# Mutating a minibinder against an Aquimarina BLUF domain-containing protein

The target is a BLUF domain-containing protein from Aquimarina.

Target sequence: MSKLSCAIYISKENISFTNESIIDLVDIARKANQIHQITGFIYYRQQYFLQYIEGHPDEVKQLLKQLEKDSRHTIINYFIDDQLEQRRFVEWRMGRLDNDKLIQIKFEDVILDYLYWIKKYTKANHSTNDFKNTWSMVDKLASFRNKGITIDS

Starting binder: DLDEDLRSYLEDDDDDDEGKGSKTIEELKDVAEILFSLLIQLLKAKSSAPPDSEEAKELARIIKKILDILKDLKDIIKKIKEREEEEEEEEEED

Predicted starting complex, target first:
Amino acid sequence: MSKLSCAIYISKENISFTNESIIDLVDIARKANQIHQITGFIYYRQQYFLQYIEGHPDEVKQLLKQLEKDSRHTIINYFIDDQLEQRRFVEWRMGRLDNDKLIQIKFEDVILDYLYWIKKYTKANHSTNDFKNTWSMVDKLASFRNKGITIDS
Amino acid sequence: DLDEDLRSYLEDDDDDDEGKGSKTIEELKDVAEILFSLLIQLLKAKSSAPPDSEEAKELARIIKKILDILKDLKDIIKKIKEREEEEEEEEEED
Repeated sequence: MSKLSCAIYISKENISFTNESIIDLVDIARKANQIHQITGFIYYRQQYFLQYIEGHPDEVKQLLKQLEKDSRHTIINYFIDDQLEQRRFVEWRMGRLDNDKLIQIKFEDVILDYLYWIKKYTKANHSTNDFKNTWSMVDKLASFRNKGITIDS
Repeated sequence: DLDEDLRSYLEDDDDDDEGKGSKTIEELKDVAEILFSLLIQLLKAKSSAPPDSEEAKELARIIKKILDILKDLKDIIKKIKEREEEEEEEEEED
């Protein structure tokens, strides 16, 4: 059985995004990713993007090339795993993950800050711990989203 | 001090019941374990960074975010356990 690929990255915007332009970006990405059978999420926090994508290796590689060439942002750090056995996000979700009460613990913020810290302050190549920490956090984020965990306050 | 609080999160009774709330609590405890492991790693990195450096300040900020999340997880788990206890009491009423 062939493995899937996934990638997560952080980037900094090169242009100013508004709430409306983020919504438009998400809508365009969702349509394109549906055609290419890519699933994942995008998270935007004031000047920074955190994006996770998964799918067939050639499609993920092609999308990463397009994202790298996109002048609206500059990729700061990324991780790639070519040994993904099954999708983490069964349905495509592309949007701002900020309206769920559980998501208010802002797990995506921790992932974003962690990837930024690794790039800016560590001089080693991505360590085995950095790789494991990153994917463990993505696994749990996906678990919350797939199960629809919601807690009424 | 913080270690004691974090251990209380991980050492909560996990007497599993059959409800969906129990599975949700397990997922939240798994997140707490991942965050605790990351917290230990970042505390070690911070102790190795020069004092008052920009790296130390960034690490302190991330550590604070993790600690805030762990506190919220404890509160959420408590609320879920309280709701499950209320539902079980209602089902047992005569």

All structures and binding outcomes here are computed predictions, not assay measurements.

## Design 1: L38F and I66F

In the starting binder, our first incumbent, Leu38 rests against target Tyr114 and Met137, and Ile66 against Val110. The L38F/I66F variant is predicted to bind about equally well.

Phe38 adds target Val110, Asn133 and Thr134, and Phe66 adds Asp113. Binder Gln41 and Glu55 lose their hydrogen bonds to the target, however, which may offset the extra packing. The incumbent stays.

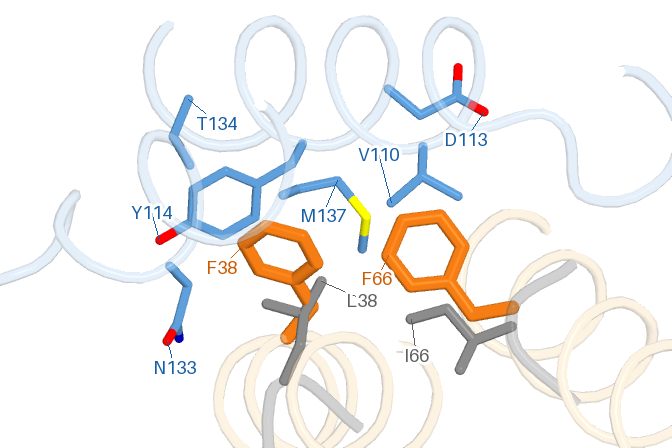
L38F and I66F near target Val110, Asp113, Tyr114 and Met137, with old side chains gray, new ones orange and target residues blue. Here and below, any dashes link polar atoms that lie close in one sampled model; some don't hold up in repeat predictions, and the text doesn't count them.

## Design 2: I69W and I76L

Binder Ile69 only grazes target Ile105, Lys106 and Val110, while Ile76 sits against Ile151. My read on the prediction for I69W/I76L: probably no real difference in affinity.

Trp69 settles against target Lys106, Phe107 and Val110, but Leu76 hardly reaches Ile151, and binder Ile66 loses Val110. This looks like an even trade of hydrophobic contacts, and neither mutation is kept.

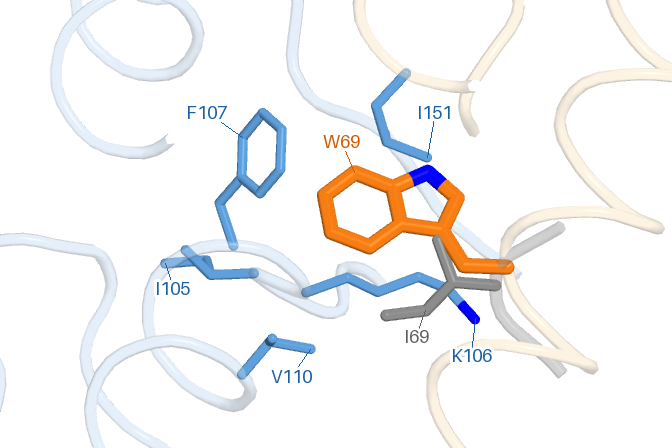
I69W with target Ile105, Lys106, Phe107 and Val110.

## Design 3: E58K

Binder Glu58 leans on target Tyr121 and sits near the like-charged Asp113. Applied to this binder, E58K yields a looser predicted binder.

Lys58 touches target Tyr116 and Tyr121, while binder Glu55 loses its hydrogen bond to Trp117. That bond also vanishes in Design 1 without a net penalty, so the contacts don't fully explain this. Glu58 stays.

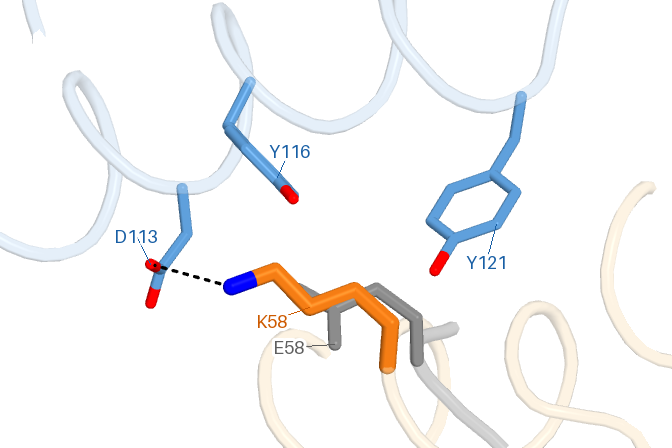
E58K with target Asp113, Tyr116 and Tyr121.

## Design 4: K64R and R83L

Neither Lys64 nor Arg83 of the binder makes steady contact with the target. In the model, K64R/R83L is likely a wash.

The replacements don't engage either, which probably explains it. Elsewhere, binder Tyr9 picks up target Lys147 and Ile149, while Glu27 loses its bonds to Lys140 and Ser143. The incumbent stands.

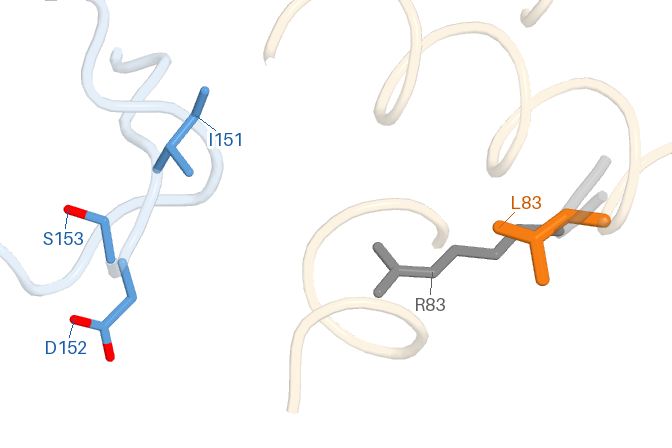
R83L with target Ile151, Asp152 and Ser153.

## Design 5: I76M

Binder Ile76 contacts Ile151 in a target loop. Predicted binding after I76M: unchanged, tentatively.

Met76 lies against target Gln104 and Ile105 instead, apparently swapping one loop contact for a comparable one. Ile76 is retained.

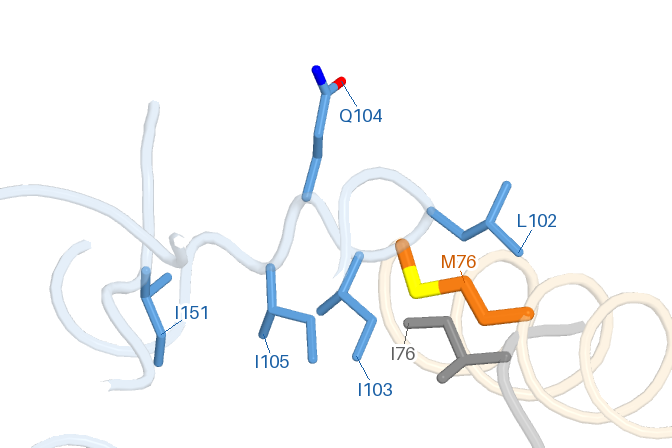
I76M with target Gln104, Ile105 and Ile151.

## Design 6: E27M and L35F

Binder Glu27 forms salt bridges with target Lys140 and Lys147, hydrogen-bonds to Ser143 and touches Ile149. Leu35 contacts Phe107. The E27M/L35F variant is predicted to bind far better, and becomes the incumbent.

Met27 lies along target Ser143, Phe144 and Lys147, and Phe35 covers both Phe107 and Val110. The salt bridges from position 27 go, as does binder Asp30's to Lys140. Exposed ion pairs compete with water, so burying hydrophobic surface plausibly pays more here. Neither mutation is tested alone, so they share the credit.

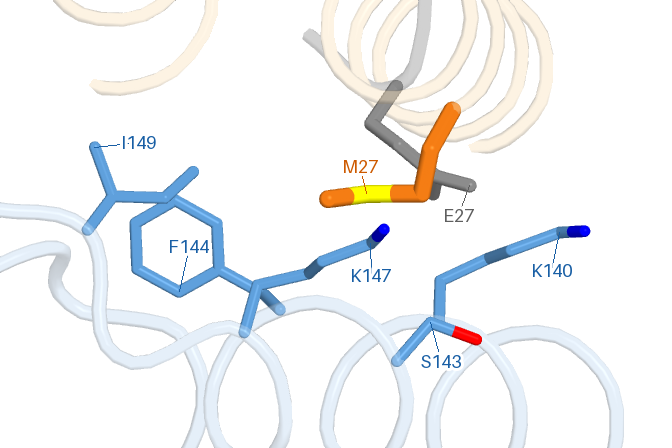
E27M with target Lys140, Ser143, Phe144 and Lys147.

## Design 7: I69Q

In the new incumbent, Ile69 nestles against target Ile105 and Lys106. My read on I69Q: probably a large loss in predicted affinity.

Gln69 hydrogen-bonds to the backbone of target Lys106 but gives up Ile105. The binder shifts position, and its Val31, Ile34 and Gln41 each lose contacts. Since Trp was tolerated in Design 2, I infer that this site wants hydrophobic character more than a particular size. Ile69 stays.

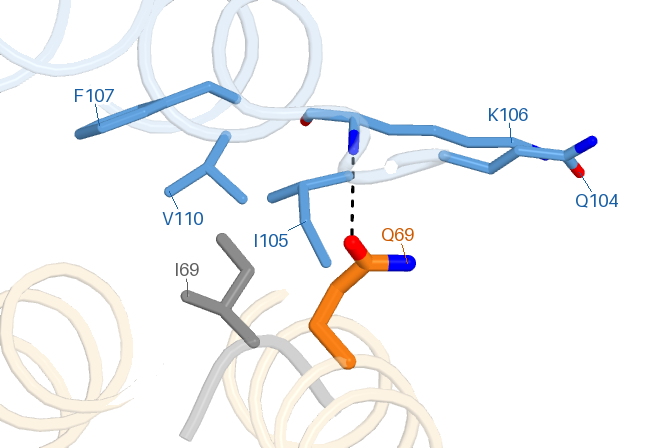
I69Q with target Ile105, Lys106 and Phe107.

## Design 8: E55Q and K65E

Binder Glu55 hydrogen-bonds to target Trp117 and touches Tyr121. Lys65 contacts Asp109 and pairs with Asp113, though it sits near the like-charged Arg45. Together, E55Q and K65E yield a much looser predicted binder, and are dropped.

Gln55 keeps target Tyr121 but loses the hydrogen bond. Glu65 pairs with Arg45 but now faces Asp113's negative charge. That repulsion is a reasonable suspect, although the two mutations can't be separated.

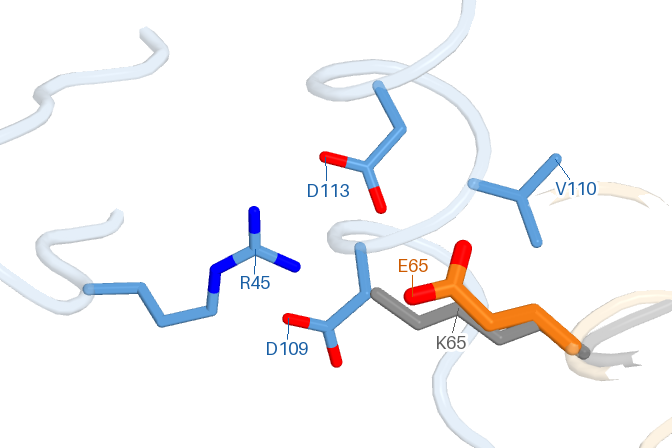
K65E with target Arg45, Asp109 and Asp113.

## Design 9: I34M

Binder Ile34 lies against target Ser136 and Lys140. Going by the prediction, I34M is likely an improvement, and it joins the incumbent.

Met34 keeps those neighbors and reaches target Phe107 and Met137, while binder Thr24 gains Lys147. An unbranched side chain may simply fit this helical position better than β-branched Ile.

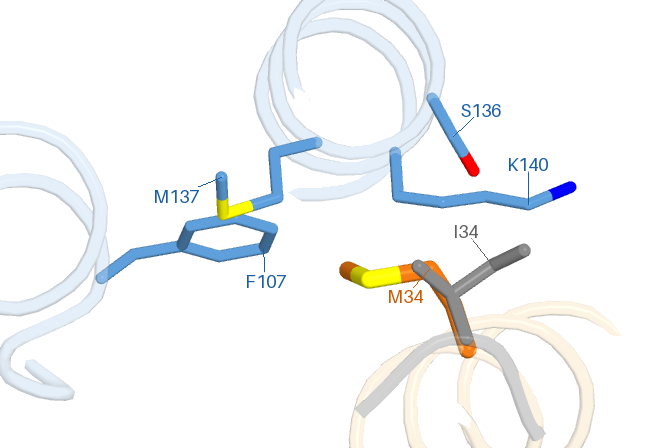
I34M with target Phe107, Ser136, Met137 and Lys140.

## Design 10: F35I and L59V

Binder Phe35 covers target Phe107 and Val110, and Leu59 meets Trp117. Predicted binding after F35I/L59V: sharply reduced.

Ile35 keeps only target Phe107. Val59 still touches Trp117, but binder Glu55 loses its hydrogen bond there. Salt bridges from binder Asp30 to Lys140 and Glu58 to Lys120 don't rescue the design. Both replacements are smaller and β-branched, so either could weaken the packing or its helix. Neither is kept.

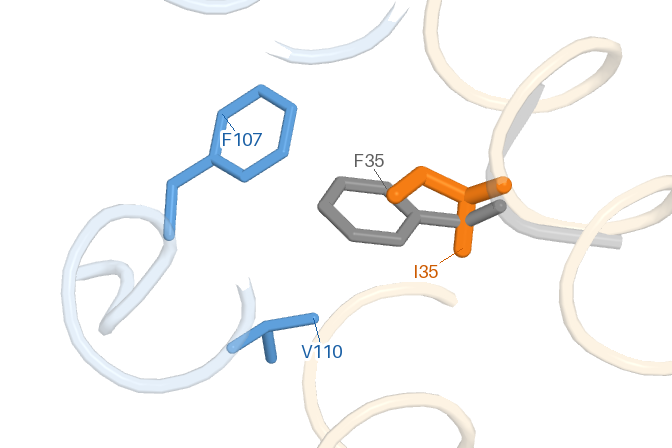
F35I with target Phe107 and Val110.

## Design 11: E58F

The incumbent's Glu58 touches target Tyr121. The E58F variant probably binds about equally, according to the model.

Phe58 spreads across target Asp113, Tyr116, Trp117 and Tyr121, while binder Leu38 loses Met137. A broader footprint evidently doesn't guarantee a predicted gain, and the incumbent holds.

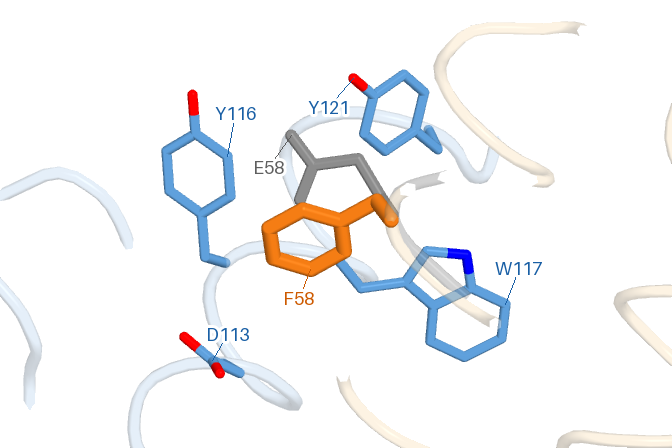
E58F with target Asp113, Tyr116, Trp117 and Tyr121.

## Design 12: E58F and I62L

Binder Glu58 again starts against target Tyr121, and Ile62 against Asp113 and Trp117. My read on E58F/I62L: probably no real difference in predicted affinity.

Phe58 sits as before, and Leu62 trades target Trp117 for Val110. Set beside Design 11, this suggests either isomer serves at 62, at least alongside Phe58. Neither mutation carries forward.

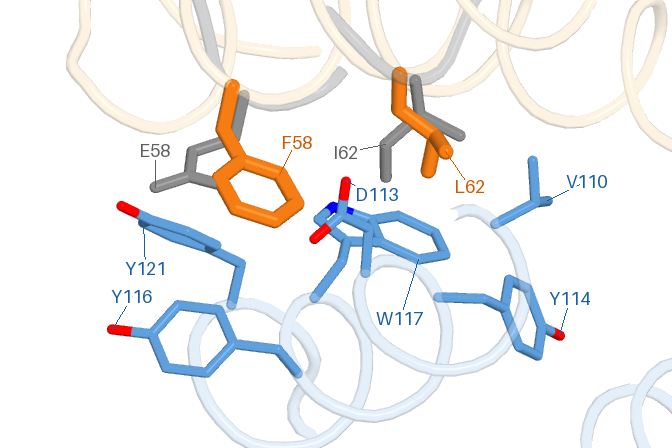
E58F and I62L with target Val110, Asp113, Trp117 and Tyr121.

## Design 13: V31I

Binder Val31 contacts target Phe107. V31I yields a binder predicted to be roughly equivalent to the incumbent.

Ile31 adds target Lys140 and Phe144, but binder Met34 loses Phe107. The neighbors may be competing for space. Val31 stays.

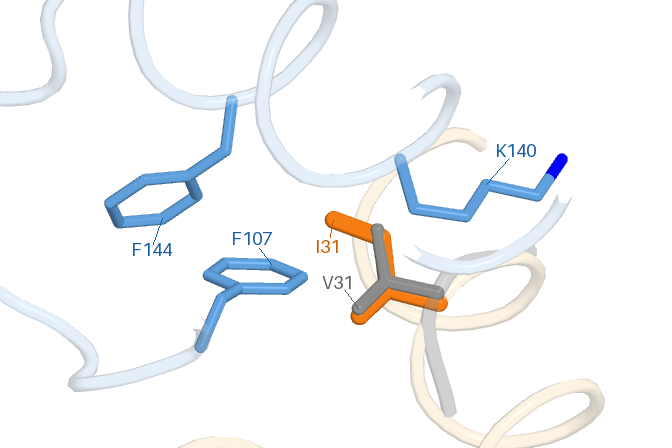
V31I with target Phe107, Lys140 and Phe144.

## Design 14: K64D

Binder Lys64 has no lasting partner on the target. As modelled, K64D is likely a wash.

Asp64 has none either. With Lys, Arg and Asp all tolerated, charge here seems to matter little. The incumbent is unchanged.

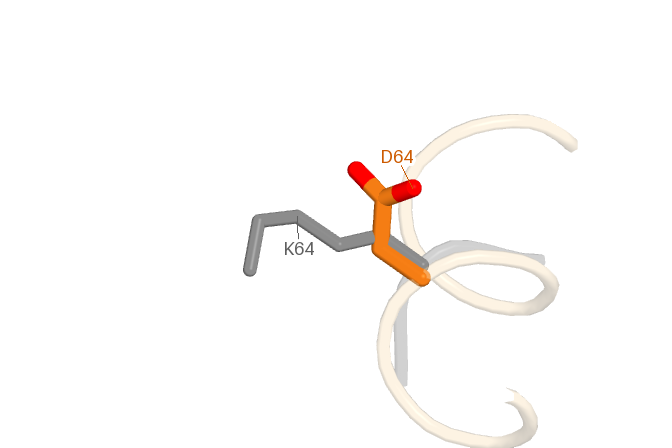
K64D, with no target residue close enough to draw.

## Design 15: D30M and A45L

Binder Asp30 just brushes target Lys140, and Ala45 touches Trp117. Predicted binding after D30M/A45L: about unchanged.

Met30 rests on target Lys140 and Leu45 on Trp117, but binder Leu42 loses that tryptophan and Glu55 rearranges against it. The added bulk seems to redistribute the packing, and neither mutation is adopted.

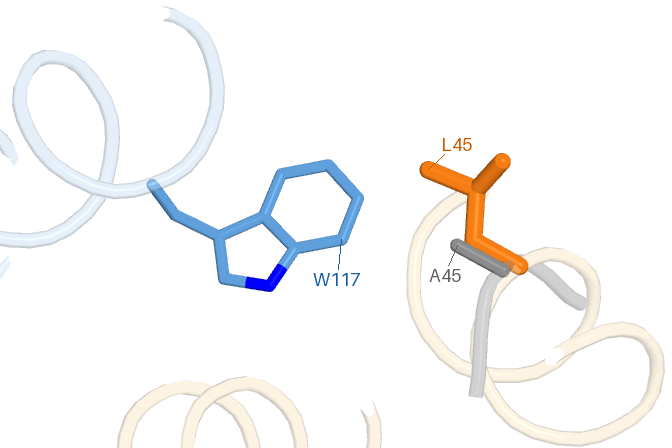
A45L with target Trp117.

## Design 16: M34S

Binder Met34 contacts target Phe107, Ser136, Met137 and Lys140. The M34S variant is expected to bind about as well.

Ser34 hydrogen-bonds to target Ser136 and keeps Lys140. Binder Phe35 picks up Met137, and Asp30 regains its salt bridge to Lys140, which may compensate. So Design 9's gain may owe more to removing Ile than to Met's reach. Met34 stays.

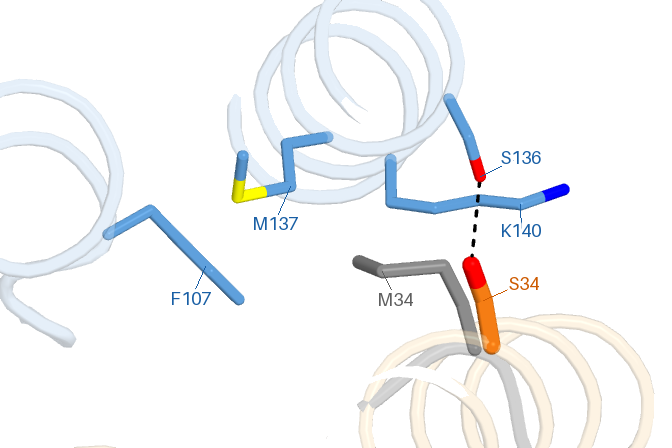
M34S with target Phe107, Ser136, Met137 and Lys140.

## What this target wants

The best overall is Design 9, carrying E27M, I34M and L35F, and predicted to bind far better than the start.

Final binder: DLDEDLRSYLEDDDDDDEGKGSKTIEMLKDVAEMFFSLLIQLLKAKSSAPPDSEEAKELARIIKKILDILKDLKDIIKKIKEREEEEEEEEEED

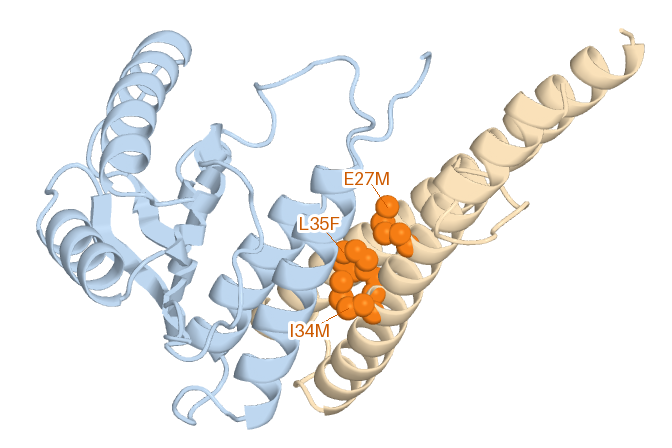
The final complex, with the target pale blue, the binder pale orange and side chains that differ from the start as orange spheres.

The predictions favor a largely hydrophobic face on two binder helices. On one, they favor Met27 beside target Phe144 together with aromatic Phe35 over Phe107 and Val110, and unbranched Met or Ser at 34. Binder Leu28, Val31, Leu38 and Leu42 complete that face. On the other, they favor Leu59 and Ile62 against target Trp117, Ile66 against Val110, and a hydrophobic residue at 69 by the Ile105 loop.

Among polar contacts, the favored design keeps binder Lys65 paired with target Asp113, Glu55 bonded to Trp117, and Gln41 bonded to Asn129 and Asn133.

The predictions argue against Gln at binder position 69, Lys at 58, and the combinations E55Q/K65E and F35I/L59V. The extra bulk tried at 30, 31, 38, 45, 58 and 66 brings no clear predicted gain, and neither does changing the charge at 64.